Mutating a nanobody against a GAF domain-containing protein

The starting design is a nanobody (VHH) that uses all three CDR loops and part of its framework to sit on a GAF domain-containing protein from Gammaproteobacteria.

Starting design: QVQLQESGGGLVQPGGSLRLSCIASGRILYNFIFGWFRQVPGKERTFVSGIRWMSPITYYVNSVKGRFTISRDRAKNTVYLQMNSLKPEDTAVYYCAAKDEIFQDEYWGQGTQVTVSS

Target: MSFDITPSSTISGDSSAELATLLKQAEAVLSSETDYIANAANLSSLIFNAVEDLNWVGFYFLREDELVLGPFQGQLACTRINLGEGVCGKAFKGSESLLVNDVLNFDGHIACDAASRSEIVVPFYTQHYSGVLDVDSPEKDRFTPELLSFFEGVVSLYLQRL

Predicted starting complex, target first:
């Protein structure tokens, strides 16, 4: 009996086997490093170069009462995001990953890069560090529940090294 | 590895309510999906409801929509199934399950009996 409760991906190039291979590559990248900045930088680069049709991948870290820009790939970004604002702030404050098919339809969207049309944000919370992984695409509907699971897996691996 | 332990089953009259709990122990990854399945003797397990661990996405089989509500409390590593307006057709062994969608690892509880009868 198979446990199958999620919709199949409809976006090409993001097969379950390819994502599993990429997640093993992420694990290998993280295997010899525990510094949270270095690992966020390498994960941003790995994702940006391996996943097609992205225009931004990066981390924000909680500093006091706001999310502050960490390592990333892509164009210049907002340096600070208020909790509860934008996709990143809402994901963090709500303690939930968000998959946004079209940011123009997202209530309270903050347009740090006007080219971005879809977005995934995965929040994380540890004793020492909290923040988000943020992934943007210039294409509407670029992200699938399978890709959401993949980015959540990346964050899980990241947290194991902290 | 993840271990799942269900509780909350029992005997209830038609129209009654029960709340099932599933406590997870071990390392729960952000990409896990939790679900409830049920099995009537002589038949295969069938999907009832599912919930993603880190996102607000839930799933229901049509026959339980409006009557059952899945939820989770991440601080307690617990997934719940609130079952209202129970019918004799809901009588089954209910299993909690968890899945890592990327590596396809599955974890199952031992099941809890729900019996709906006068």
């Amino acid at each position: 009996m198979s446990f199958d409760i999620t919709p199949s991906s409809t976006i090409s190039g993001d097969s379950s086997a390819e994502l599993a291979t990429l997640l093993k590559q992420a694990e290998a990248v993280l295997s010899s490093e525990t510094d949270y900045i270095a690992n966020a930088a390498n994960l941003s680069s790995l994702i940006f170069n391996a996943v097609e049709d992205l225009n931004w991948v990066g981390f924000y870290f909680l500093r006091e009462d706001e999310l502050v820009l960490g390592p990333f790939q892509g164009q210049l970004a907002c340096t600070r995001i208020n909790l509860g604002e934008g996709v990143c702030g809402k994901a963090f404050k709500g303690s939930e990953s968000l998959l946004v098919n079209d940011v123009l339809n997202f209530d309270g969207h903050i347009a740090c890069d006007a080219a971005s049309r879809s977005e995934i944000v995965v929040p994380f919370y540890t004793q020492h560090y909290s923040g988000v992984l943020d992934v943007d695409s210039p294409e509407k509907d670029r992200f699938t529940p399978e890709l959401l699971s993949f980015f959540e897996g990346v964050v899980s691996l990241y947290l194991q090294r902290l | 590895q993840v271990q799942l332990q269900e509780s909350g089953g029992g005997l209830v009259q038609p129209g009654g309510s029960l709340r099932l709990s599933c406590i997870a122990s071990g390392r729960i990854l952000y990409n896990f999906i939790f679900g409830w399945f049920r099995q009537v003797p002589g038949k295969e397990r069938t999907f009832v409801s599912g919930i993603r661990w880190m996102s607000p996405i839930t799933y229901y089989v049509n026959s339980v929509k409006g009557r059952f509500t899945i939820s989770r409390d991440r601080a307690k590593n617990t997934v719940y199934l609130q079952m209202n307006s129970l019918k004799p057709e809901d009588t089954a062994v209910y299993y909690c399950a968890a899945k890592d969608e990327i590596f396809q690892d599955e974890y199952w509880g031992q099941g809890t009996q729900v019996t709906v009868s006068s």

Numbering is sequential along each chain and follows no antibody scheme. In CDR1, Tyr30 lies on a largely hydrophobic patch around target Phe124. In CDR2, Arg52 hydrogen-bonds to target Ser149 and the Pro145 backbone. CDR3 rests Ile102 and Phe103 against target helix residues Ala20 and Leu23, while the framework meets the target's N-terminal tail.

All structures and binding effects here are computed, not measured. Each variant mutates the baseline, the best nanobody so far, and the contact partners named are target residues.

1. CDR2 Tyr59 rests against target Thr6. What follows from mutating tyrosine 59 to alanine? Result: The variant ranks about the same, and the baseline stays. Ala59 touches Ile5 instead, and binder Arg52 gains contact with Leu148 and a salt bridge to Glu152. The ring seems dispensable.

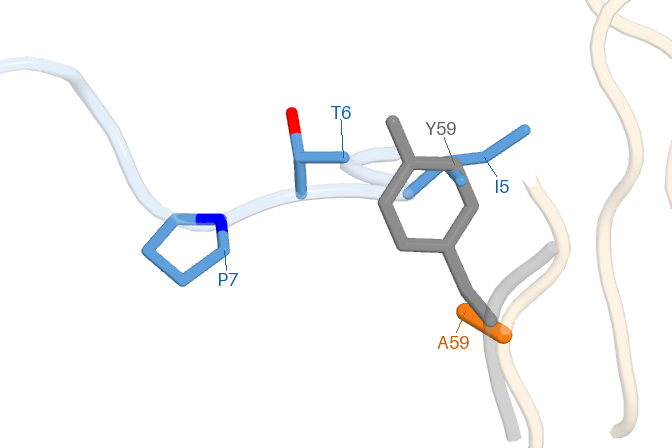
Tyrosine 59 (gray) to alanine (orange), with target Ile5, Thr6 and Pro7 in blue. In every panel, a dashed line is a polar contact in that particular model; only those that persist from model to model count as bonds in the text.

2. Binder Arg27 meets Gln160, Tyr30 covers the Phe124 patch, and Ile57 grazes Leu148. What if arginine 27 goes to lysine, tyrosine 30 to phenylalanine and isoleucine 57 to proline? Result: The modelled interface deteriorates sharply, leaving no reliable pose. Proline may distort CDR2, but no mutation is tested alone.

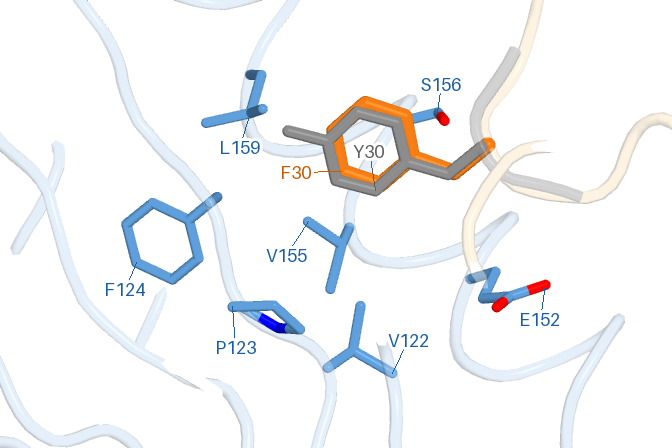
Tyrosine 30 to phenylalanine, with target Val122, Phe124 and Val155.

3. CDR1 Asn31 lies against target helix residues Ser149, Glu152 and Gly153. How does asparagine 31 to tyrosine fare? Result: Predicted affinity is lower. Tyr31 keeps those neighbors and binder Arg52 gains the Glu152 salt bridge, but contacts with target Phe124, Pro145 and Gln160 are lost. The bulky ring may displace nearby side chains.

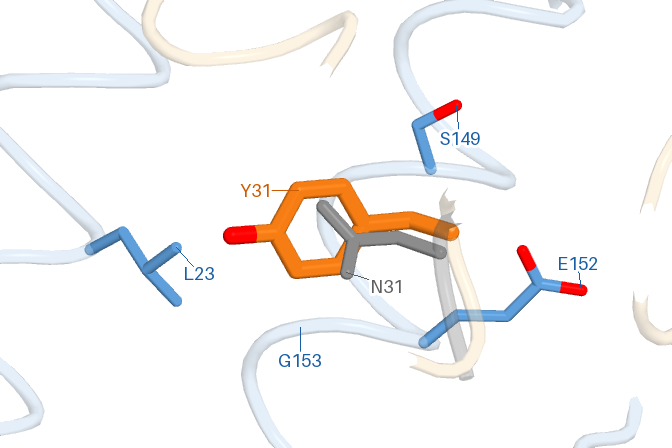
Asparagine 31 to tyrosine, with target Ser149, Glu152 and Gly153.

4. Binder Asn31 and Arg52 both meet Ser149, and Glu106 hydrogen-bonds to the Phe3 backbone. What comes of asparagine 31 to threonine, arginine 52 to threonine and glutamate 106 to leucine? Result: This variant ranks far worse and cannot be placed with confidence. Losing arginine's hydrogen bonds is one possible cause among several.

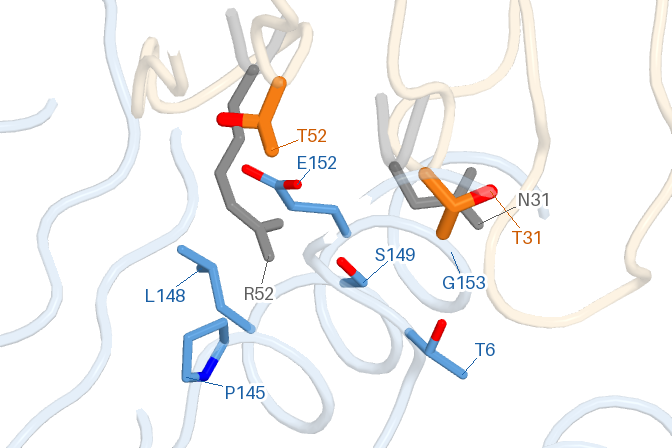
Asparagine 31 and arginine 52 to threonine, with target Pro145, Ser149 and Glu152.

5. CDR3 Glu101 hydrogen-bonds to target Ser149. What does glutamate 101 to glycine do? Result: The modelled interface improves, and Gly101 joins the baseline. Glycine only brushes Ser149, while binder Arg52 gains Leu148 and the Glu152 salt bridge. Variants 1 and 3 made those gains without benefit, so removing a charge near acidic target residues may matter more.

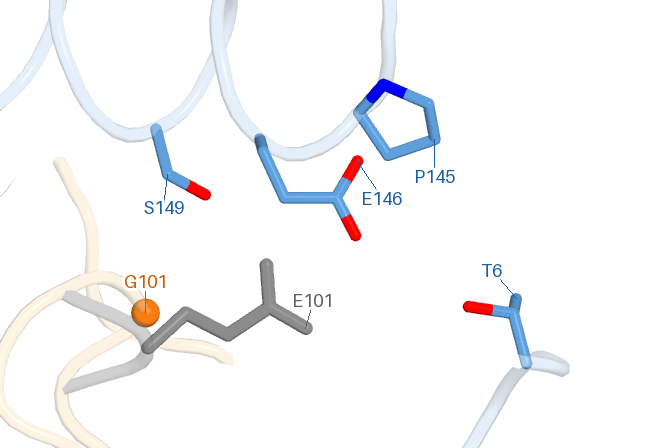
Glutamate 101 to glycine, with target Pro145, Glu146 and Ser149.

6. CDR3 Ile102 contacts target Leu19, Ala20, Leu23, Ser149 and Phe150. How does isoleucine 102 to valine compare? Result: It is expected to be a stronger binder, so Val102 is carried forward. Valine keeps only Ala20, Leu23 and Ser149. The contacts do not explain the gain, though a smaller side chain may fit more easily between the helices.

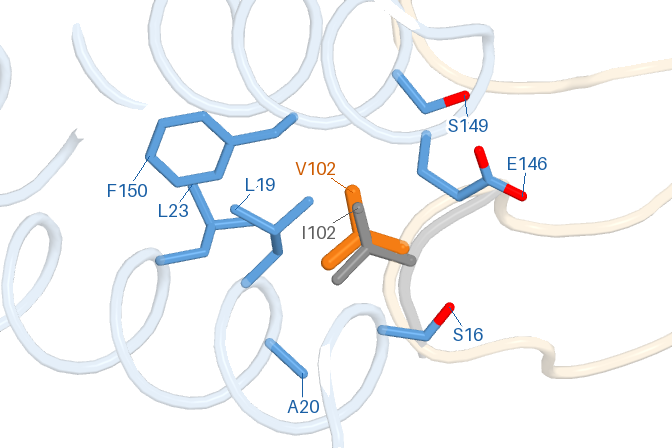
Isoleucine 102 to valine, with target Ala20, Leu23 and Ser149.

7. Binder Asn31 sits beside Ser149, Glu152 and Gly153. What happens on mutating asparagine 31 to aspartate? Result: Predicted affinity is much lower, and the pose is uncertain. Since size hardly changes, repulsion from target Glu152 plausibly explains this loss.

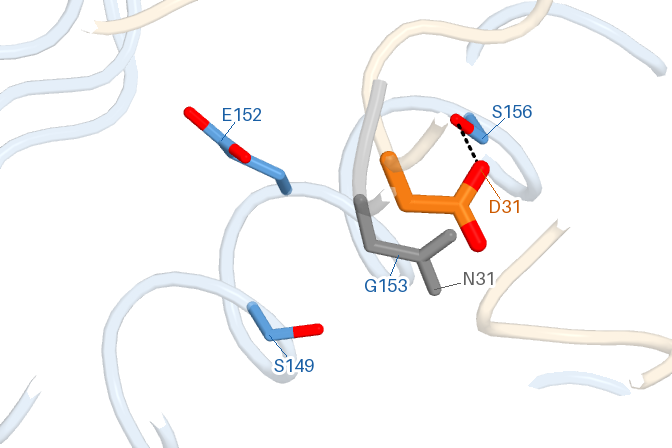
Asparagine 31 to aspartate, with target Ser149, Glu152 and Gly153.

8. Binder Tyr30 covers the Phe124 patch, Pro56 meets Glu96, and Gly101 skims Ser149. What about tyrosine 30 to leucine, proline 56 to serine and glycine 101 to isoleucine? Result: The modelled interaction gets much weaker, with no dependable pose. Losing the ring or crowding position 101 could each contribute.

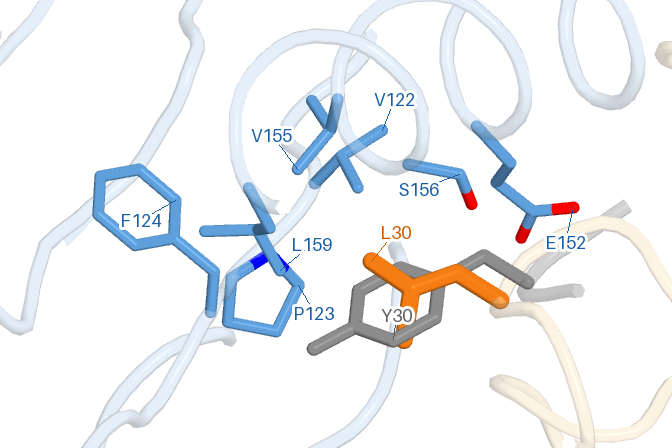
Tyrosine 30 to leucine, with target Phe124, Val155 and Leu159.

9. CDR2 Pro56 leans on target Glu96. What is the effect of proline 56 to arginine? Result: Predicted affinity is essentially unchanged, so proline stays. Arg56 forms a salt bridge with Glu96, but binder Arg52 loses its own with Glu152, perhaps cancelling the gain.

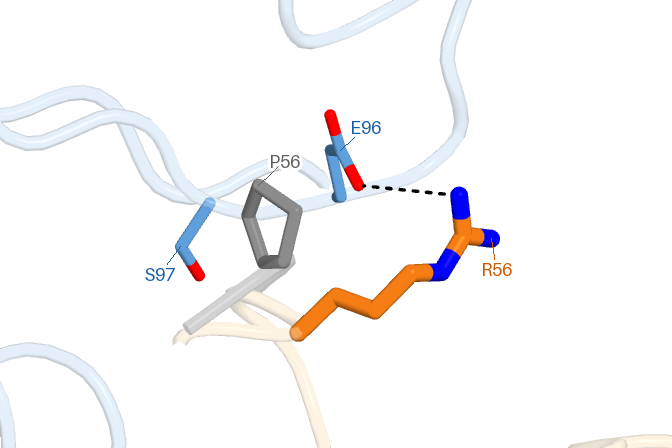
Proline 56 to arginine, with target Glu96 and Ser97.

10. CDR2 Met54 hydrogen-bonds backbone to backbone with target strand residue Ser97. Does methionine 54 to lysine matter? Result: The variant ranks far worse, and its placement is unreliable. A backbone bond alone cannot explain this, but the site may tolerate charge poorly.

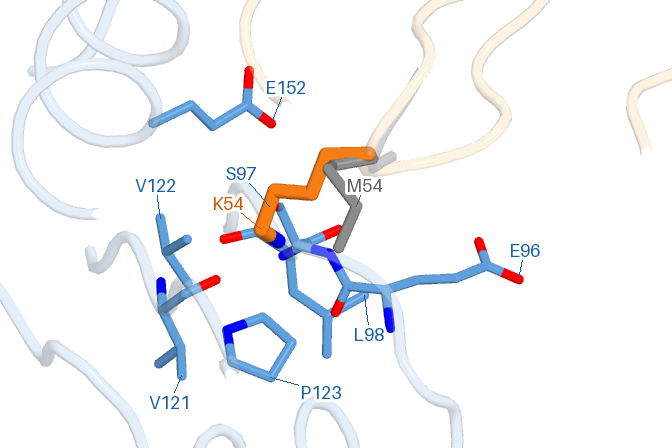
Methionine 54 to lysine, overlaid on the baseline pose, with target Ser97, Val122 and Pro123.

11. Binder Asn31 meets Glu152, Lys99 holds Phe3, and Phe103 covers Ala20, Leu23 and Lys24. How do asparagine 31 to lysine, lysine 99 to leucine and phenylalanine 103 to asparagine fare together? Result: A much weaker binder is expected, with no trustworthy pose. Crowding at position 31 or lost hydrophobic packing at 103 may be responsible.

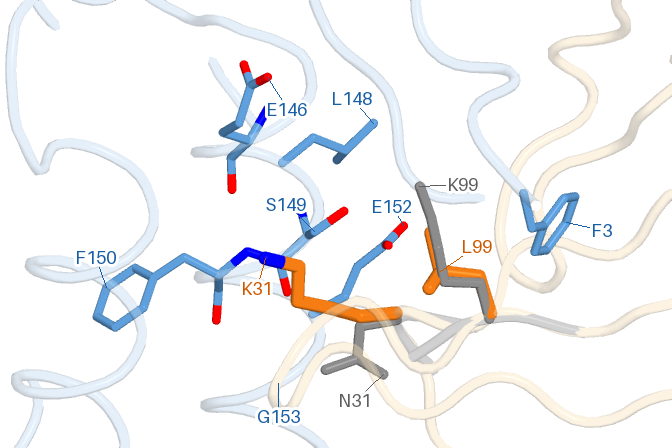
Asparagine 31 to lysine and lysine 99 to leucine, overlaid on the baseline pose, with target Phe3, Ser149 and Glu152.

12. CDR3 Lys99 lies against target Phe3 and hydrogen-bonds to its backbone. What does lysine 99 to isoleucine change? Result: The ranking holds about level, and lysine stays. Ile99 keeps the packing without the bond, and binder Glu106 lets go of Phe3. These hydrogen bonds appear to contribute little.

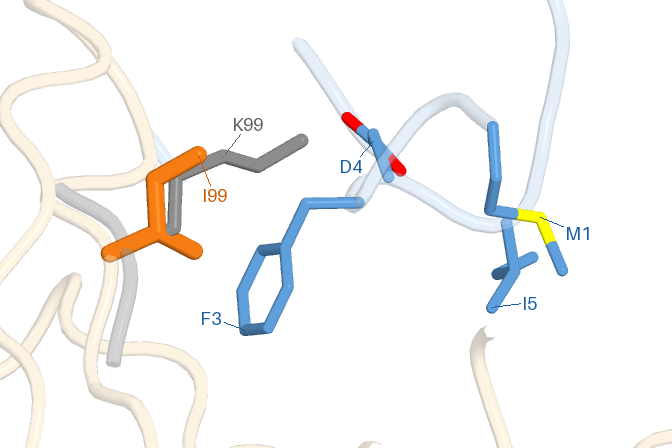
Lysine 99 to isoleucine, with target Met1, Phe3 and Ile5.

13. CDR1 Ile33 touches target Ile5. What follows from isoleucine 33 to phenylalanine? Result: The modelled interface deteriorates greatly. Phe33 still touches Ile5, so the contacts give no explanation, although the ring may be too large for the space.

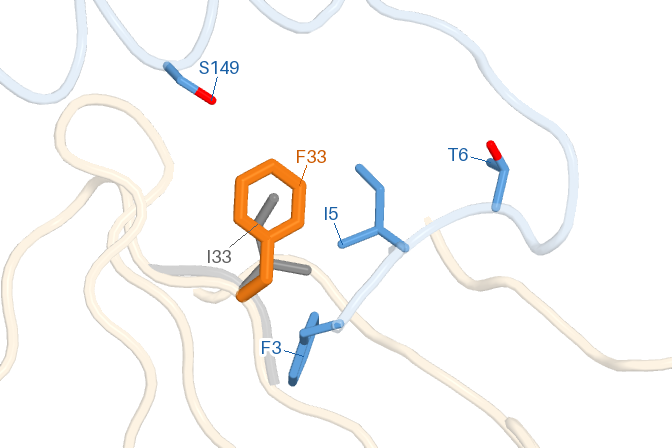
Isoleucine 33 to phenylalanine, with target Phe3, Ile5 and Thr6.

14. Binder Tyr30 covers the Phe124 patch, Arg52 pairs with Glu152, and Val102 meets Ala20 and Leu23. What if tyrosine 30 goes to lysine, arginine 52 to threonine and valine 102 to serine? Result: Predicted affinity is far lower, and no clear pose emerges. Hydrophobic packing and charge pairing probably both suffer, though their shares are unknown.

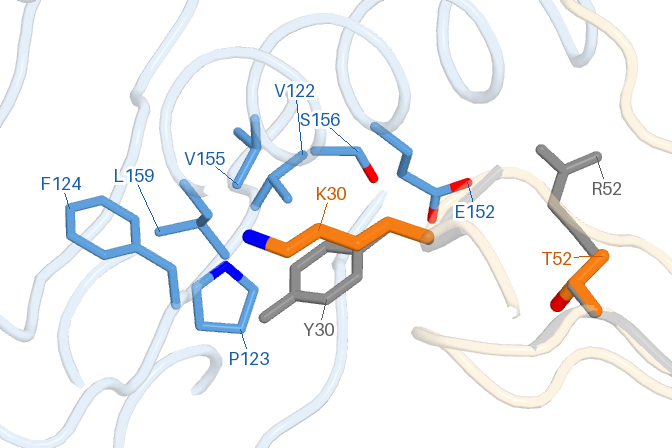
Tyrosine 30 to lysine and arginine 52 to threonine, overlaid on the baseline pose, with target Phe124, Glu152 and Val155.

15. Binder Pro56 rests on target Glu96. How does proline 56 to glutamate compare? Result: The modelled interaction gets much weaker. Glu56 puts a negative charge close to Glu96. Repulsion is the likely cause, since arginine is tolerated here.

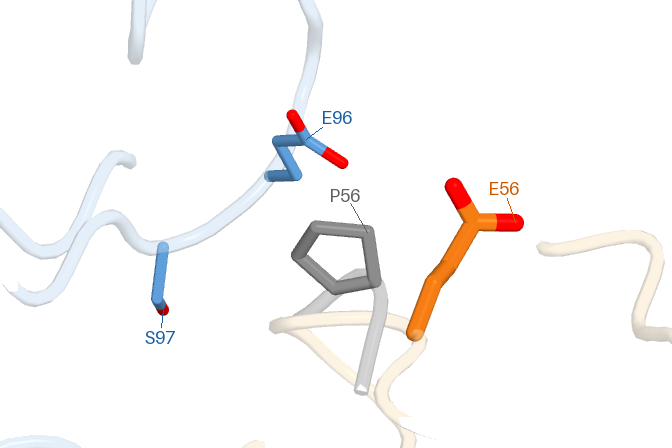
Proline 56 to glutamate, with target Glu96 and Ser97.

16. In CDR2, Gly50 grazes Ile5, Ser55 meets Ser97, and Tyr59 now lies on Ile5. What comes of glycine 50 to serine, serine 55 to alanine and tyrosine 59 to alanine? Result: Predicted affinity is higher, and all three enter the baseline. Ala55 keeps Ser97, while Ser50 and Ala59 make no lasting target contact. Binder Arg52 regains its bond to the Pro145 backbone, and binder Lys99 and Glu106 lose theirs to Phe3. CDR2 may settle better, but no single mutation can be credited.

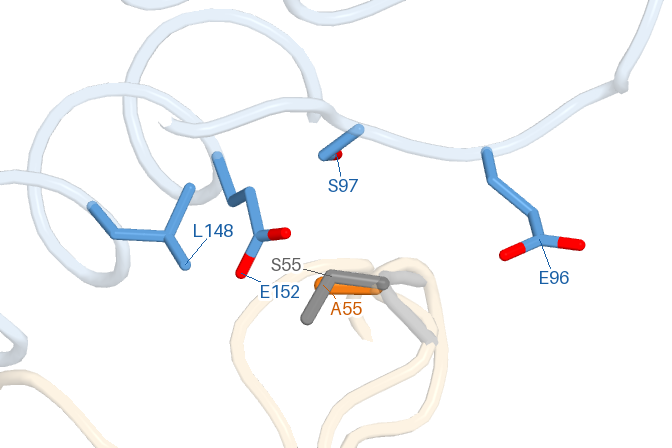
Serine 55 to alanine, with target Glu96, Ser97 and Leu148.

17. Binder Leu29 meets Ser156, Tyr30 covers the Phe124 patch, and Ser50 has no regular partner. What about leucine 29 to lysine, tyrosine 30 to histidine and serine 50 to threonine? Result: The variant ranks worse. Lys29 only skims Ser156, and Thr50 brushes Phe3 and Ile5. His30 keeps Glu152 and its backbone bond to Ser156 but loses Val122, Phe124, Val155 and Leu159, a plausible though unisolated cause.

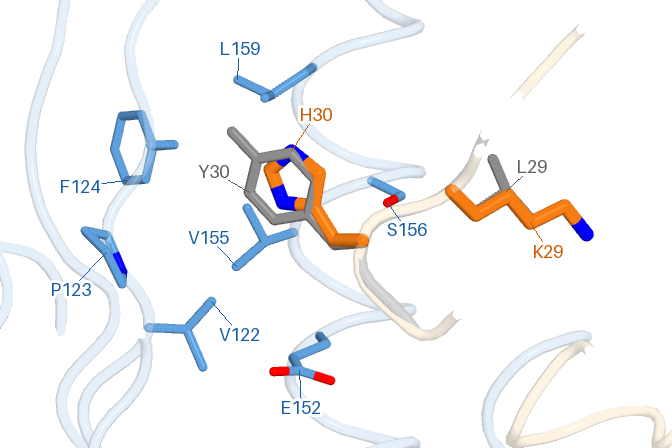
Tyrosine 30 to histidine and leucine 29 to lysine, with target Phe124, Glu152 and Ser156.

18. CDR2 Ala55 sits against target Ser97. What does alanine 55 to asparagine do? Result: A weaker binder is expected, so alanine stays. Asn55 hydrogen-bonds to the Ser97 backbone and reaches Leu148, but binder Arg52 loses its bond to Pro145. The larger side chain may disturb the arginine.

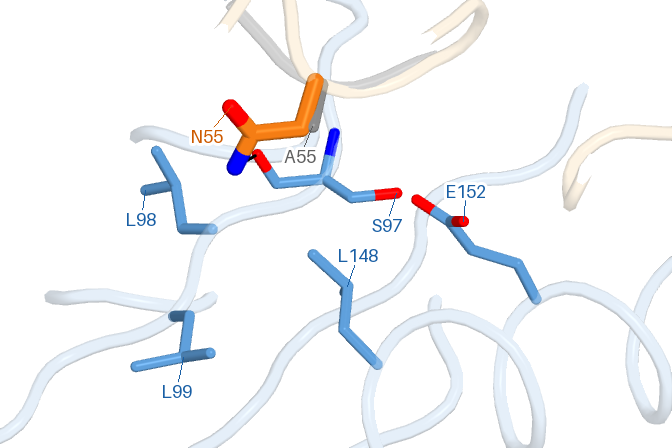
Alanine 55 to asparagine, with target Ser97, Leu148 and Glu152.

The best design overall is variant 16, carrying Ser50, Ala55, Ala59, Gly101 and Val102. It ranks far better than the start, and its interface is predicted with confidence.

Final design: QVQLQESGGGLVQPGGSLRLSCIASGRILYNFIFGWFRQVPGKERTFVSSIRWMAPITAYVNSVKGRFTISRDRAKNTVYLQMNSLKPEDTAVYYCAAKDGVFQDEYWGQGTQVTVSS

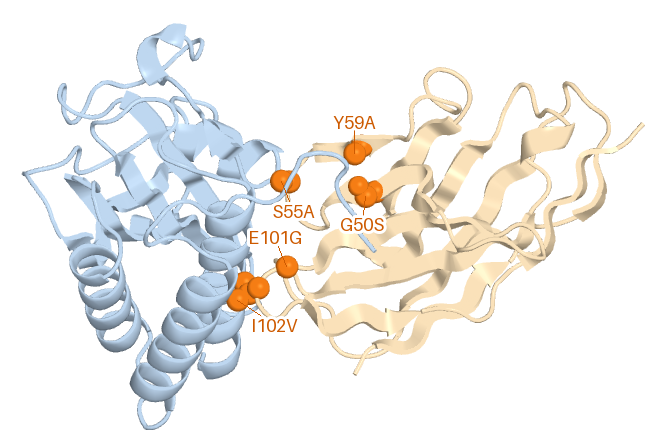
The final complex, with the target pale blue, the binder pale orange and the mutated side chains as orange spheres.

Against this target, the predictions favor a binder with a large aromatic, Tyr30, on the patch formed by target Val122, Phe124, Val155 and Leu159. Beside target Ser149 and Glu152, they favor compact, neutral Asn31 and positively charged Arg52, with Gly101 replacing an acid. Hydrophobic binder Val102 and Phe103 suit target Ala20 and Leu23. The case for Tyr30, Arg52 and Phe103 rests only on contacts and combined mutations. Binder Met54 and a small residue at 55 suit the strand at target Ser97, while framework Phe37 and Phe47 cradle the target's tail, where packing seems to count for more than hydrogen bonds.

The predictions disfavor acids at binder positions 31 and 56, near target Glu152 and Glu96, as well as lysine at 54 and added bulk at 31, 33 and 55.